# Mutating a minibinder against an Anaerolineae response regulator

The surface this binder covers combines hydrophobic side chains on the target's helices with polar and positively charged ones on nearby loops. The target is a response regulator transcription factor from an Anaerolineae bacterium, and the binder is an 85-residue helical minibinder.

Target sequence: MLNRPVKYRVFIVEDHLAMRQAYAALIDREPNLELCGLAATAAEALQKIPECKPDLALIDVSLDGVSGIELIEQLQRLYPELLTLIISGHEESFYAQKAIQAGARGYIMKQRIQLISQAIQDVLNGKIYLSKKMKKSIFG

Starting binder: SEEEARRRFEELFAALVAYMEEAARLAEQPEKKHELATAIALAKAVGMQALWLVRDSGLGEEEKERKRRRVREVLDRVEEIDEAQ

This is the structural model for those sequences.
Amino acid sequence: MLNRPVKYRVFIVEDHLAMRQAYAALIDREPNLELCGLAATAAEALQKIPECKPDLALIDVSLDGVSGIELIEQLQRLYPELLTLIISGHEESFYAQKAIQAGARGYIMKQRIQLISQAIQDVLNGKIYLSKKMKKSIFG
Amino acid sequence: SEEEARRRFEELFAALVAYMEEAARLAEQPEKKHELATAIALAKAVGMQALWLVRDSGLGEEEKERKRRRVREVLDRVEEIDEAQ
Repeated sequence: MLNRPVKYRVFIVEDHLAMRQAYAALIDREPNLELCGLAATAAEALQKIPECKPDLALIDVSLDGVSGIELIEQLQRLYPELLTLIISGHEESFYAQKAIQAGARGYIMKQRIQLISQAIQDVLNGKIYLSKKMKKSIFG
Repeated sequence: SEEEARRRFEELFAALVAYMEEAARLAEQPEKKHELATAIALAKAVGMQALWLVRDSGLGEEEKERKRRRVREVLDRVEEIDEAQ
């Protein structure tokens, strides 16, 4: 019973093809994760997420035409149990604060992509993922 | 096979170098922070894939160490670029 493969389902929203492929490769290395879907735009994500039924969505803030933060607000309204993790190349404190206020459970800078597994695990375990610098800025 | 692993390694290593060089160029352009973040992320991702490939391969330990060293030297350059931001 306990040794059946149980994988958390991850959805990726990212408009850059090479970045989508990089995130997918990182997820594929994790034995407890599986990629359930990809989207290049917020509109595509909204169409696919109900069919995929992900446990967690990785969302790039710089999405074409609609910010990732706006997508999080929509997803929180539609799917309150869906966990969201923002990936961004933007300044941490301003965007992370807005992302958390919108309902995101974490924020990771693109330059820290090597930490994506840890970020996902923290969020799946009910923690908010933020850098130490970010936590001090927001909480302290 | 070993030949396939060597071929795949060189593909990943070439991509790593290209992304590192792109990051180096972008670091000199303050208005290109988003593109710089993407180049750094891609360099790190392909570098990790190269290290995973080497680890999982059947290559001899001396060859594995040479390949790991080549990758880490480029990744060190990427980290220097990242830290300078």

All structures and binding effects here, however plausible, are computed rather than measured. Each trial mutates the template, meaning the best binder so far, and is compared with it.

## Trial 1: Arginine in place of Trp52

Q: Would I regret ordering arginine in place of Trp52?

A: Probably; predicted binding gets far worse. Trp52, on the binder's second helix, packs against target Leu26 and Arg29. With arginine, no reliable bound structure emerges, plausibly because a broad ring gives way to a positive charge beside another.

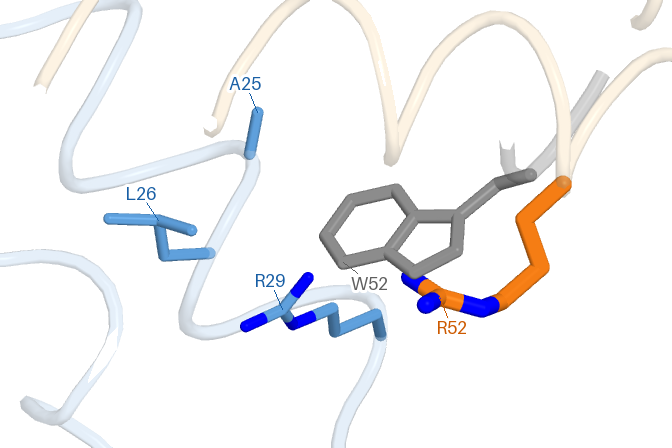
Arginine in place of Trp52 near target Ala25, Leu26 and Arg29, with the old side chain gray, the new one orange and target residues blue. Dashes in these pictures mark polar contacts in a single prediction; the description keeps to bonds found in a majority of the models.

## Trial 2: Tyrosine in place of Asp56

Q: Will tyrosine in place of Asp56 let the binder engage more strongly?

A: No, much less strongly, by prediction. Asp56, a helical turn beyond Trp52, forms a salt bridge with target Arg29. Neutral tyrosine cannot supply that pairing, which may be why the variant's placement is uncertain.

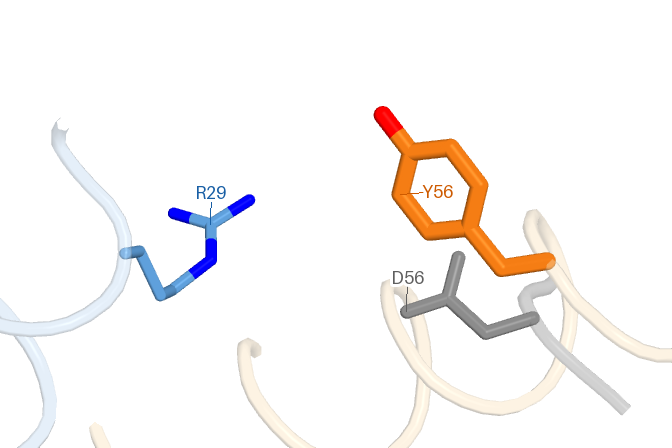
Tyrosine in place of Asp56, with target Arg29.

## Trial 3: Leucine in place of Tyr19, methionine in place of Leu42

Q: What's the likely effect of leucine at 19 with methionine at 42?

A: Likely a large loss in predicted binding. On the first helix, Tyr19 only grazes target Ala18, while leucine packs against Ala18 and Met19. Methionine trades Leu42's contact with target Ala18 for Tyr23, Lys110 and Ile113, keeping Met19. The binder sits differently, so these additions do not simply extend the old fit.

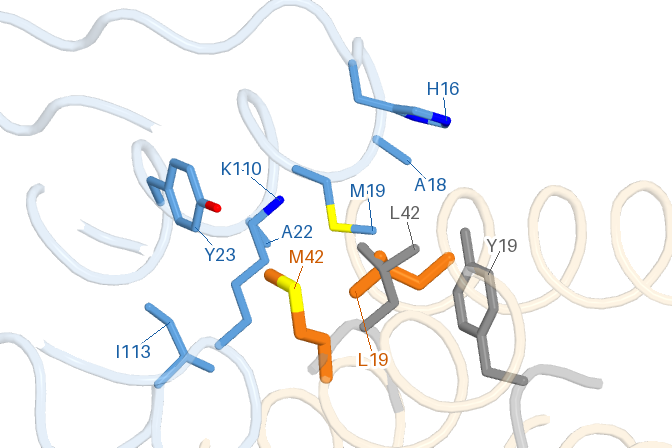
Leu19 and Met42, with target Ala18, Met19, Tyr23, Lys110 and Ile113.

## Trial 4: Glutamine in place of Lys33, tryptophan in place of Thr38

Q: Does glutamine at 33 with tryptophan at 38 leave binding intact?

A: No, it impairs predicted binding. Position 33 makes no lasting contact either way. Thr38 packs against target His16 and Met19 and hydrogen-bonds to Lys110. Tryptophan touches the same residues without that bond, and binder Asp82 stops packing against target Gln111. The ring may be too bulky.

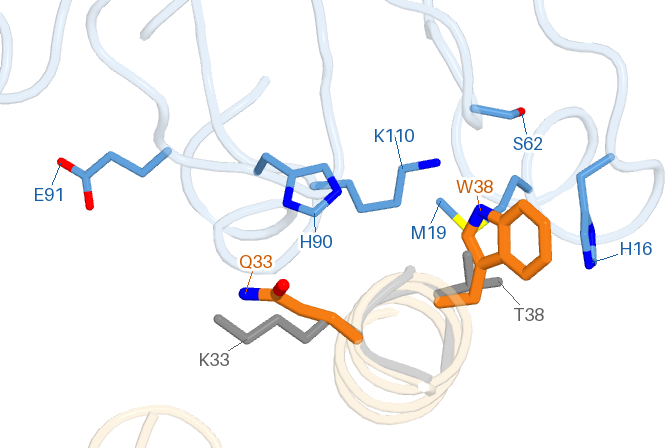
Trp38 and Gln33, with target His16, Met19 and Lys110.

## Trial 5: Arginine in place of Gln49, serine in place of Asp82

Q: Claim: arginine at 49 with serine at 82 beats the template. Agree or disagree?

A: Disagree; it is predicted to bind far worse. Gln49 brushes target Ala25, while Asp82, on the third helix, packs against target Gln111 and pairs with Arg112. The variant finds no convincing placement. Both mutations make the binder more positive, which may suit this surface poorly.

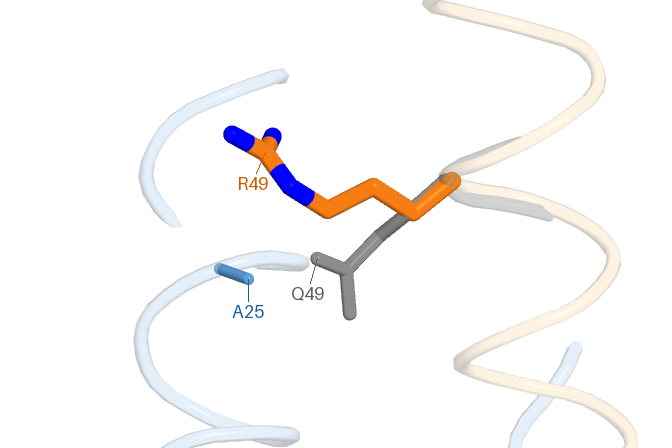
Arginine in place of Gln49 near target Ala25, overlaid on the template's pose.

## Trial 6: Valine in place of Leu42, leucine in place of Asp82

Q: With valine at 42 and leucine at 82, would the binder hold on more firmly?

A: Yes, more firmly, as modelled. Valine keeps Leu42's partners, target Ala18 and Met19. Leu82 gives up the salt bridge but packs against target Gln111 and Arg112, and binder Glu79 now pairs with Arg112. Binder Ala45 and Gln49 also settle against target Ala22 and Ala25. Both mutations enter the template.

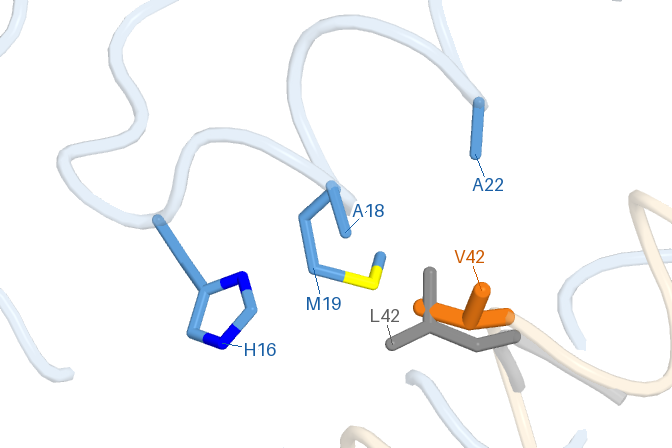
Valine in place of Leu42, with target Ala18, Met19 and Ala22.

## Trial 7: Tyrosine in place of Met48

Q: Would I regret ordering tyrosine in place of Met48?

A: Probably; predicted binding drops sharply. Met48 lies against target Leu26 and Gln114, but tyrosine keeps only Gln114. A flexible hydrophobic chain seems to reach the leucine where a rigid ring cannot.

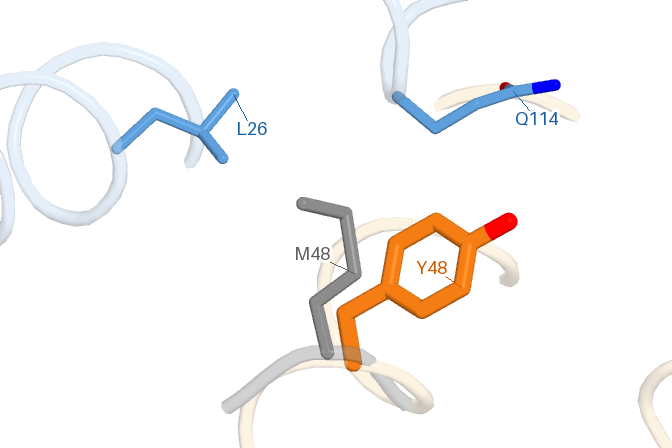
Tyrosine in place of Met48, with target Leu26 and Gln114.

## Trial 8: Glutamine in place of His34

Q: Will glutamine in place of His34 make the binder engage more strongly?

A: No, far less strongly, by prediction. His34, early in the second helix, packs against target His90. Glutamine instead hydrogen-bonds to target Ser62, apparently a poor exchange for the ring's packing.

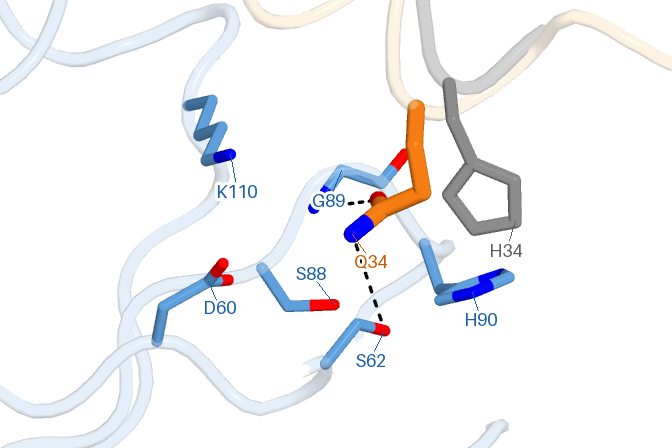
Glutamine in place of His34, with target Ser62 and His90.

## Trial 9: Arginine in place of Ala14, leucine in place of Tyr19

Q: What's the likely effect of arginine at 14 with leucine at 19?

A: Likely a loss in predicted binding. Position 14 stays clear of the target. Where Tyr19 skims target Ala18, leucine packs against Ala18, Met19 and Ala22. The binder shifts, as in trial 3, making their shared leucine a suspect, though it is never tested alone.

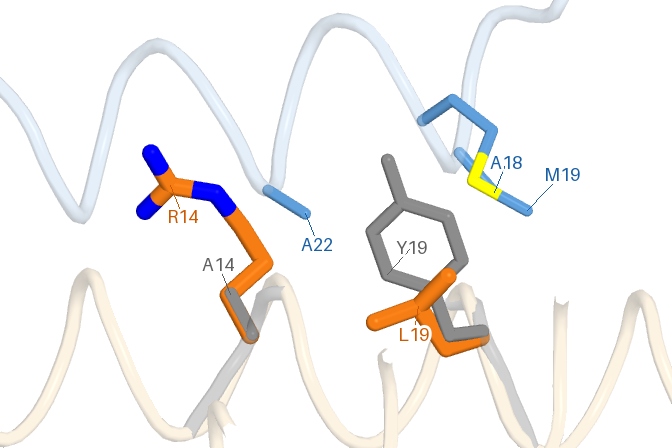
Leu19 and Arg14 near target Ala18, Met19 and Ala22, with the old binder overlaid on the new pose.

## Trial 10: Arginine in place of Ala15, glutamate in place of Arg55

Q: Does arginine at 15 with glutamate at 55 leave binding intact?

A: Yes, and it improves predicted binding. Position 15 has no steady partner before or after. Arg55 puts a positive charge near target Arg29, whereas glutamate forms a salt bridge with it. Turning repulsion into attraction is the likely explanation, though the mutations are not separated. Both are carried forward.

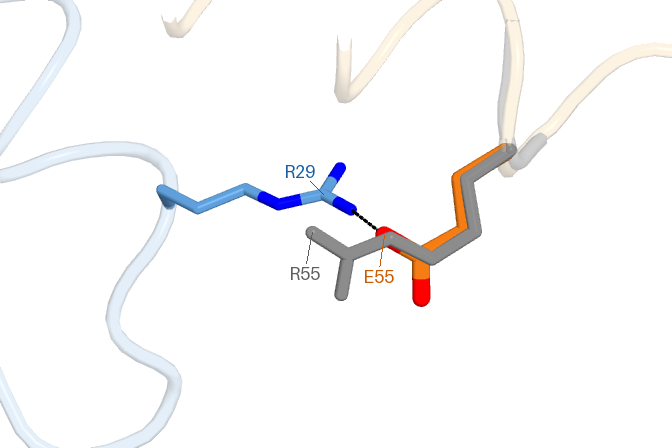
Glutamate in place of Arg55, with target Arg29.

## Trial 11: Histidine in place of Lys44

Q: Claim: histidine in place of Lys44 makes a better binder. Agree or disagree?

A: Disagree; predicted binding is much worse. Lys44 hydrogen-bonds to the backbone of target Gln111 and both bonds to and packs against Gln114. Histidine keeps all this and removes a like charge near target Arg112, so the contacts do not explain the loss.

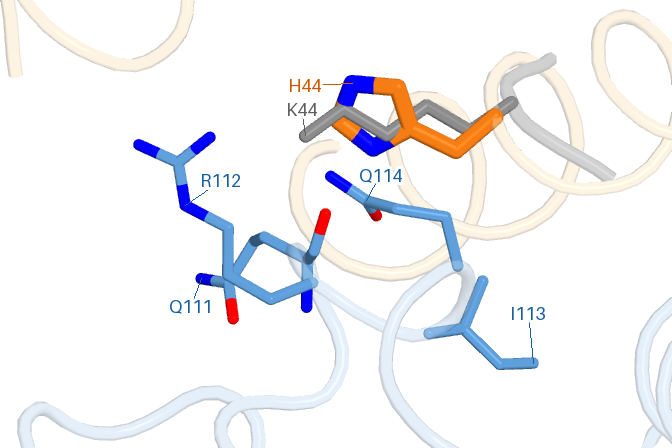
Histidine in place of Lys44, with target Gln111, Arg112 and Gln114.

## Trial 12: Asparagine in place of Glu79, isoleucine in place of Leu82

Q: With asparagine at 79 and isoleucine at 82, would the binder hold on more firmly?

A: No, about as firmly, as modelled. Asparagine loses Glu79's salt bridge to target Arg112, and isoleucine only skims target Gln111, where Leu82 packs. These third-helix contacts appear dispensable. The template stays unchanged.

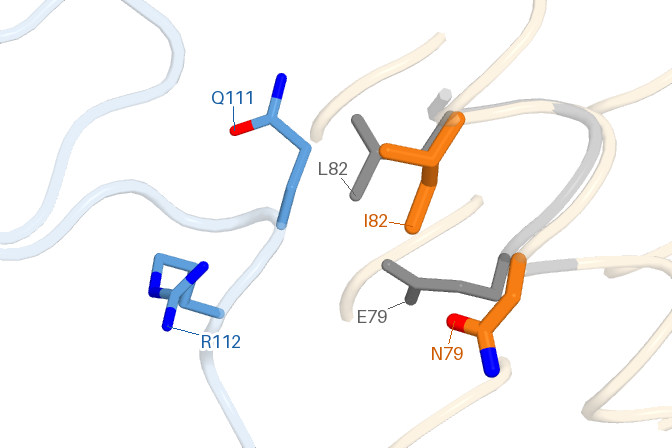
Ile82 and Asn79, with target Gln111 and Arg112.

## Trial 13: Leucine in place of Val42

Q: Would I regret ordering leucine in place of Val42?

A: No, it improves predicted binding, and the template takes leucine back. Both residues pack against target Ala18 and Met19, and binder Ala45 actually loses target Ala22. The longer side chain may fill the space better. This suggests that trial 6 owes its gain to the mutation at 82.

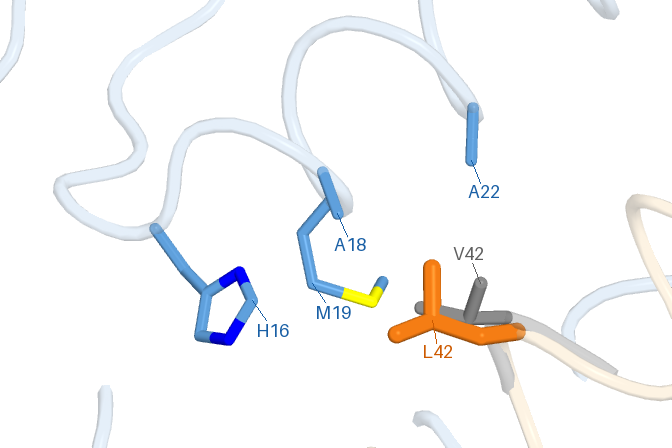
Leucine in place of Val42, with target Ala18, Met19 and Ala22.

## Trial 14: Proline in place of Leu42

Q: Will proline in place of Leu42 let the binder engage more strongly?

A: No, much less strongly, by prediction. Proline still touches target Ala18 and Met19, but binder Thr38 loses Met19, and binder Lys44 and Glu79 no longer neighbor target Arg112. Lacking a backbone amide hydrogen, proline probably distorts the main binding helix.

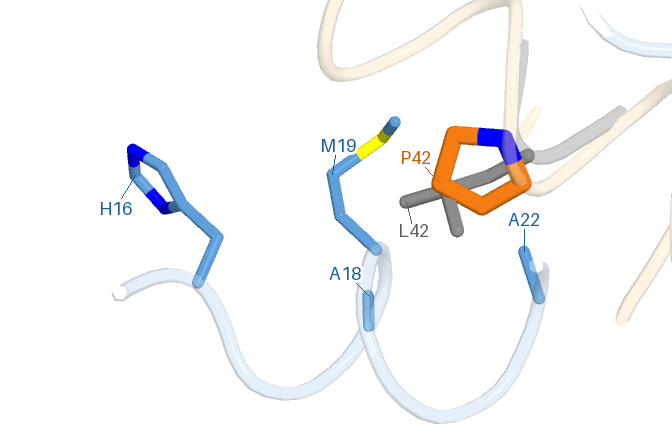
Proline in place of Leu42, with target Ala18 and Met19.

## Trial 15: Phenylalanine in place of Ala37, glutamate in place of Asp56

Q: What's the likely effect of phenylalanine at 37 with glutamate at 56?

A: Likely a loss in predicted binding. Phenylalanine keeps Ala37's contact with target Gln111 and adds Gly89, while glutamate preserves the salt bridge to target Arg29. The contacts offer no clear cause.

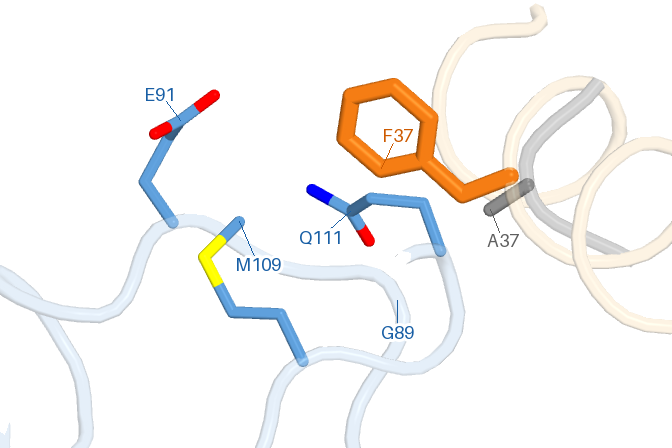
Phenylalanine in place of Ala37, with target Gly89 and Gln111.

## Trial 16: Serine in place of His34, isoleucine in place of Ala41

Q: Does serine at 34 with isoleucine at 41 leave binding intact?

A: No, it badly impairs predicted binding. Serine loses the packing His34 makes against target Ser62 in this template. Ala41 nestles among target Met19, Lys110 and Ile113, and isoleucine adds Gln111. However, binder Thr38 and Gln49 lose target Met19 and Ala25, so the extra bulk may wedge the helix away.

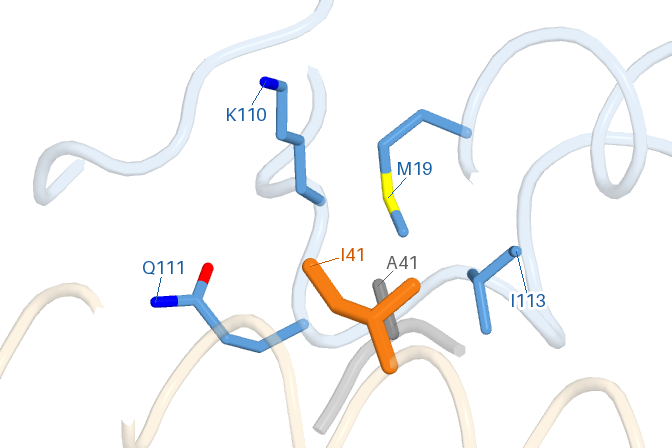
Isoleucine in place of Ala41, with target Met19, Lys110, Gln111 and Ile113.

## Trial 17: Valine in place of Ile40, phenylalanine in place of Glu55

Q: Claim: valine at 40 with phenylalanine at 55 beats the template. Agree or disagree?

A: Disagree; it is predicted to bind worse. Valine, like Ile40, packs against target Gln111, and binder His34 picks up target His90. Phenylalanine merely brushes target Arg29, so losing Glu55's salt bridge is the likelier cause.

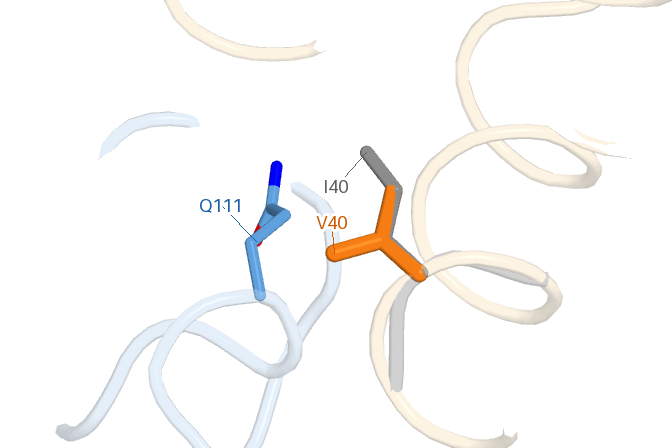
Valine in place of Ile40, with target Gln111.

## Trial 18: Phenylalanine in place of Thr38

Q: With phenylalanine in place of Thr38, would the binder hold on more firmly?

A: No, less firmly, as modelled. The ring adds target Lys110 to threonine's partners, His16 and Met19, and binder Glu83 pairs with target Arg112. But binder Ala41 and Gln49 lose target Ile113 and Ala25. As with tryptophan, bulk here seems to disturb packing elsewhere.

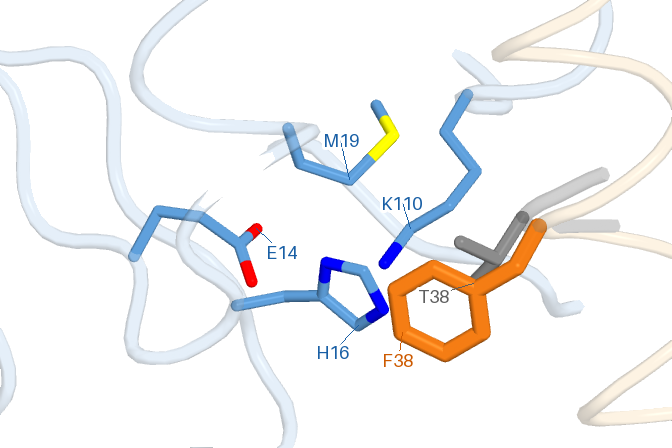
Phenylalanine in place of Thr38, with target His16, Met19 and Lys110.

## Trial 19: Tryptophan in place of Ala41, glutamate in place of Leu82

Q: Would I regret ordering tryptophan at 41 with glutamate at 82?

A: Probably; predicted binding gets far worse, with no dependable bound structure. Tryptophan may not fit Ala41's niche among target Met19, Lys110 and Ile113. Glutamate also replaces the leucine lying against target Gln111 and Arg112, so the blame cannot be assigned.

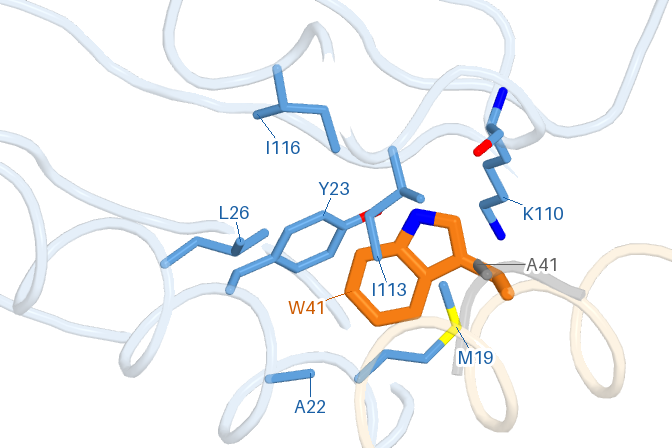
Tryptophan in place of Ala41, with target Met19, Lys110 and Ile113.

## What this target wants

The best design comes from trial 13 and carries arginine in place of Ala15, glutamate in place of Arg55 and leucine in place of Asp82. Its interface is confidently modelled, and its predicted binding is far better than the starting binder's.

Final binder: SEEEARRRFEELFARLVAYMEEAARLAEQPEKKHELATAIALAKAVGMQALWLVEDSGLGEEEKERKRRRVREVLDRVEEILEAQ

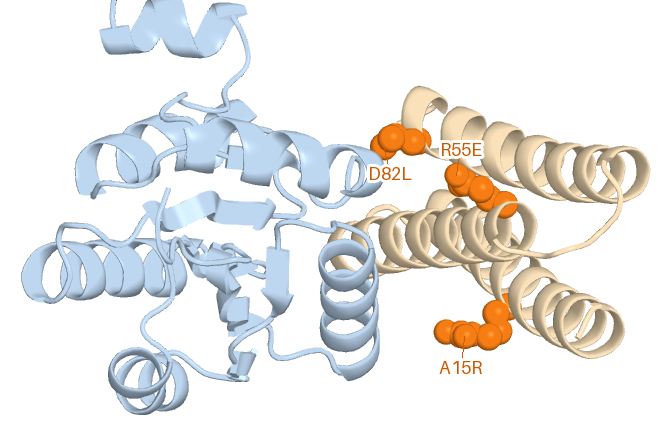
The final complex, target pale blue and binder pale orange, with side chains that differ from the start as orange spheres.

The binder's second helix carries most of the interface. Around target Met19, the predictions favor small residues at binder positions 38 and 41 and leucine at 42. Against target Leu26, they favor flexible Met48 and aromatic Trp52, and beside target Arg29, acidic residues at 55 and 56. His34 and Lys44 are best retained for the target's loops. On the third helix, leucine or isoleucine at 82 appears suitable, while the salt bridge from 79 seems optional.

The predictions argue against positive charge near target Arg29, proline within the binding helix, bulk at binder positions 38 and 41 and, less certainly, leucine at 19. Additional contacts are no guarantee of better predicted binding, especially when they unseat existing ones.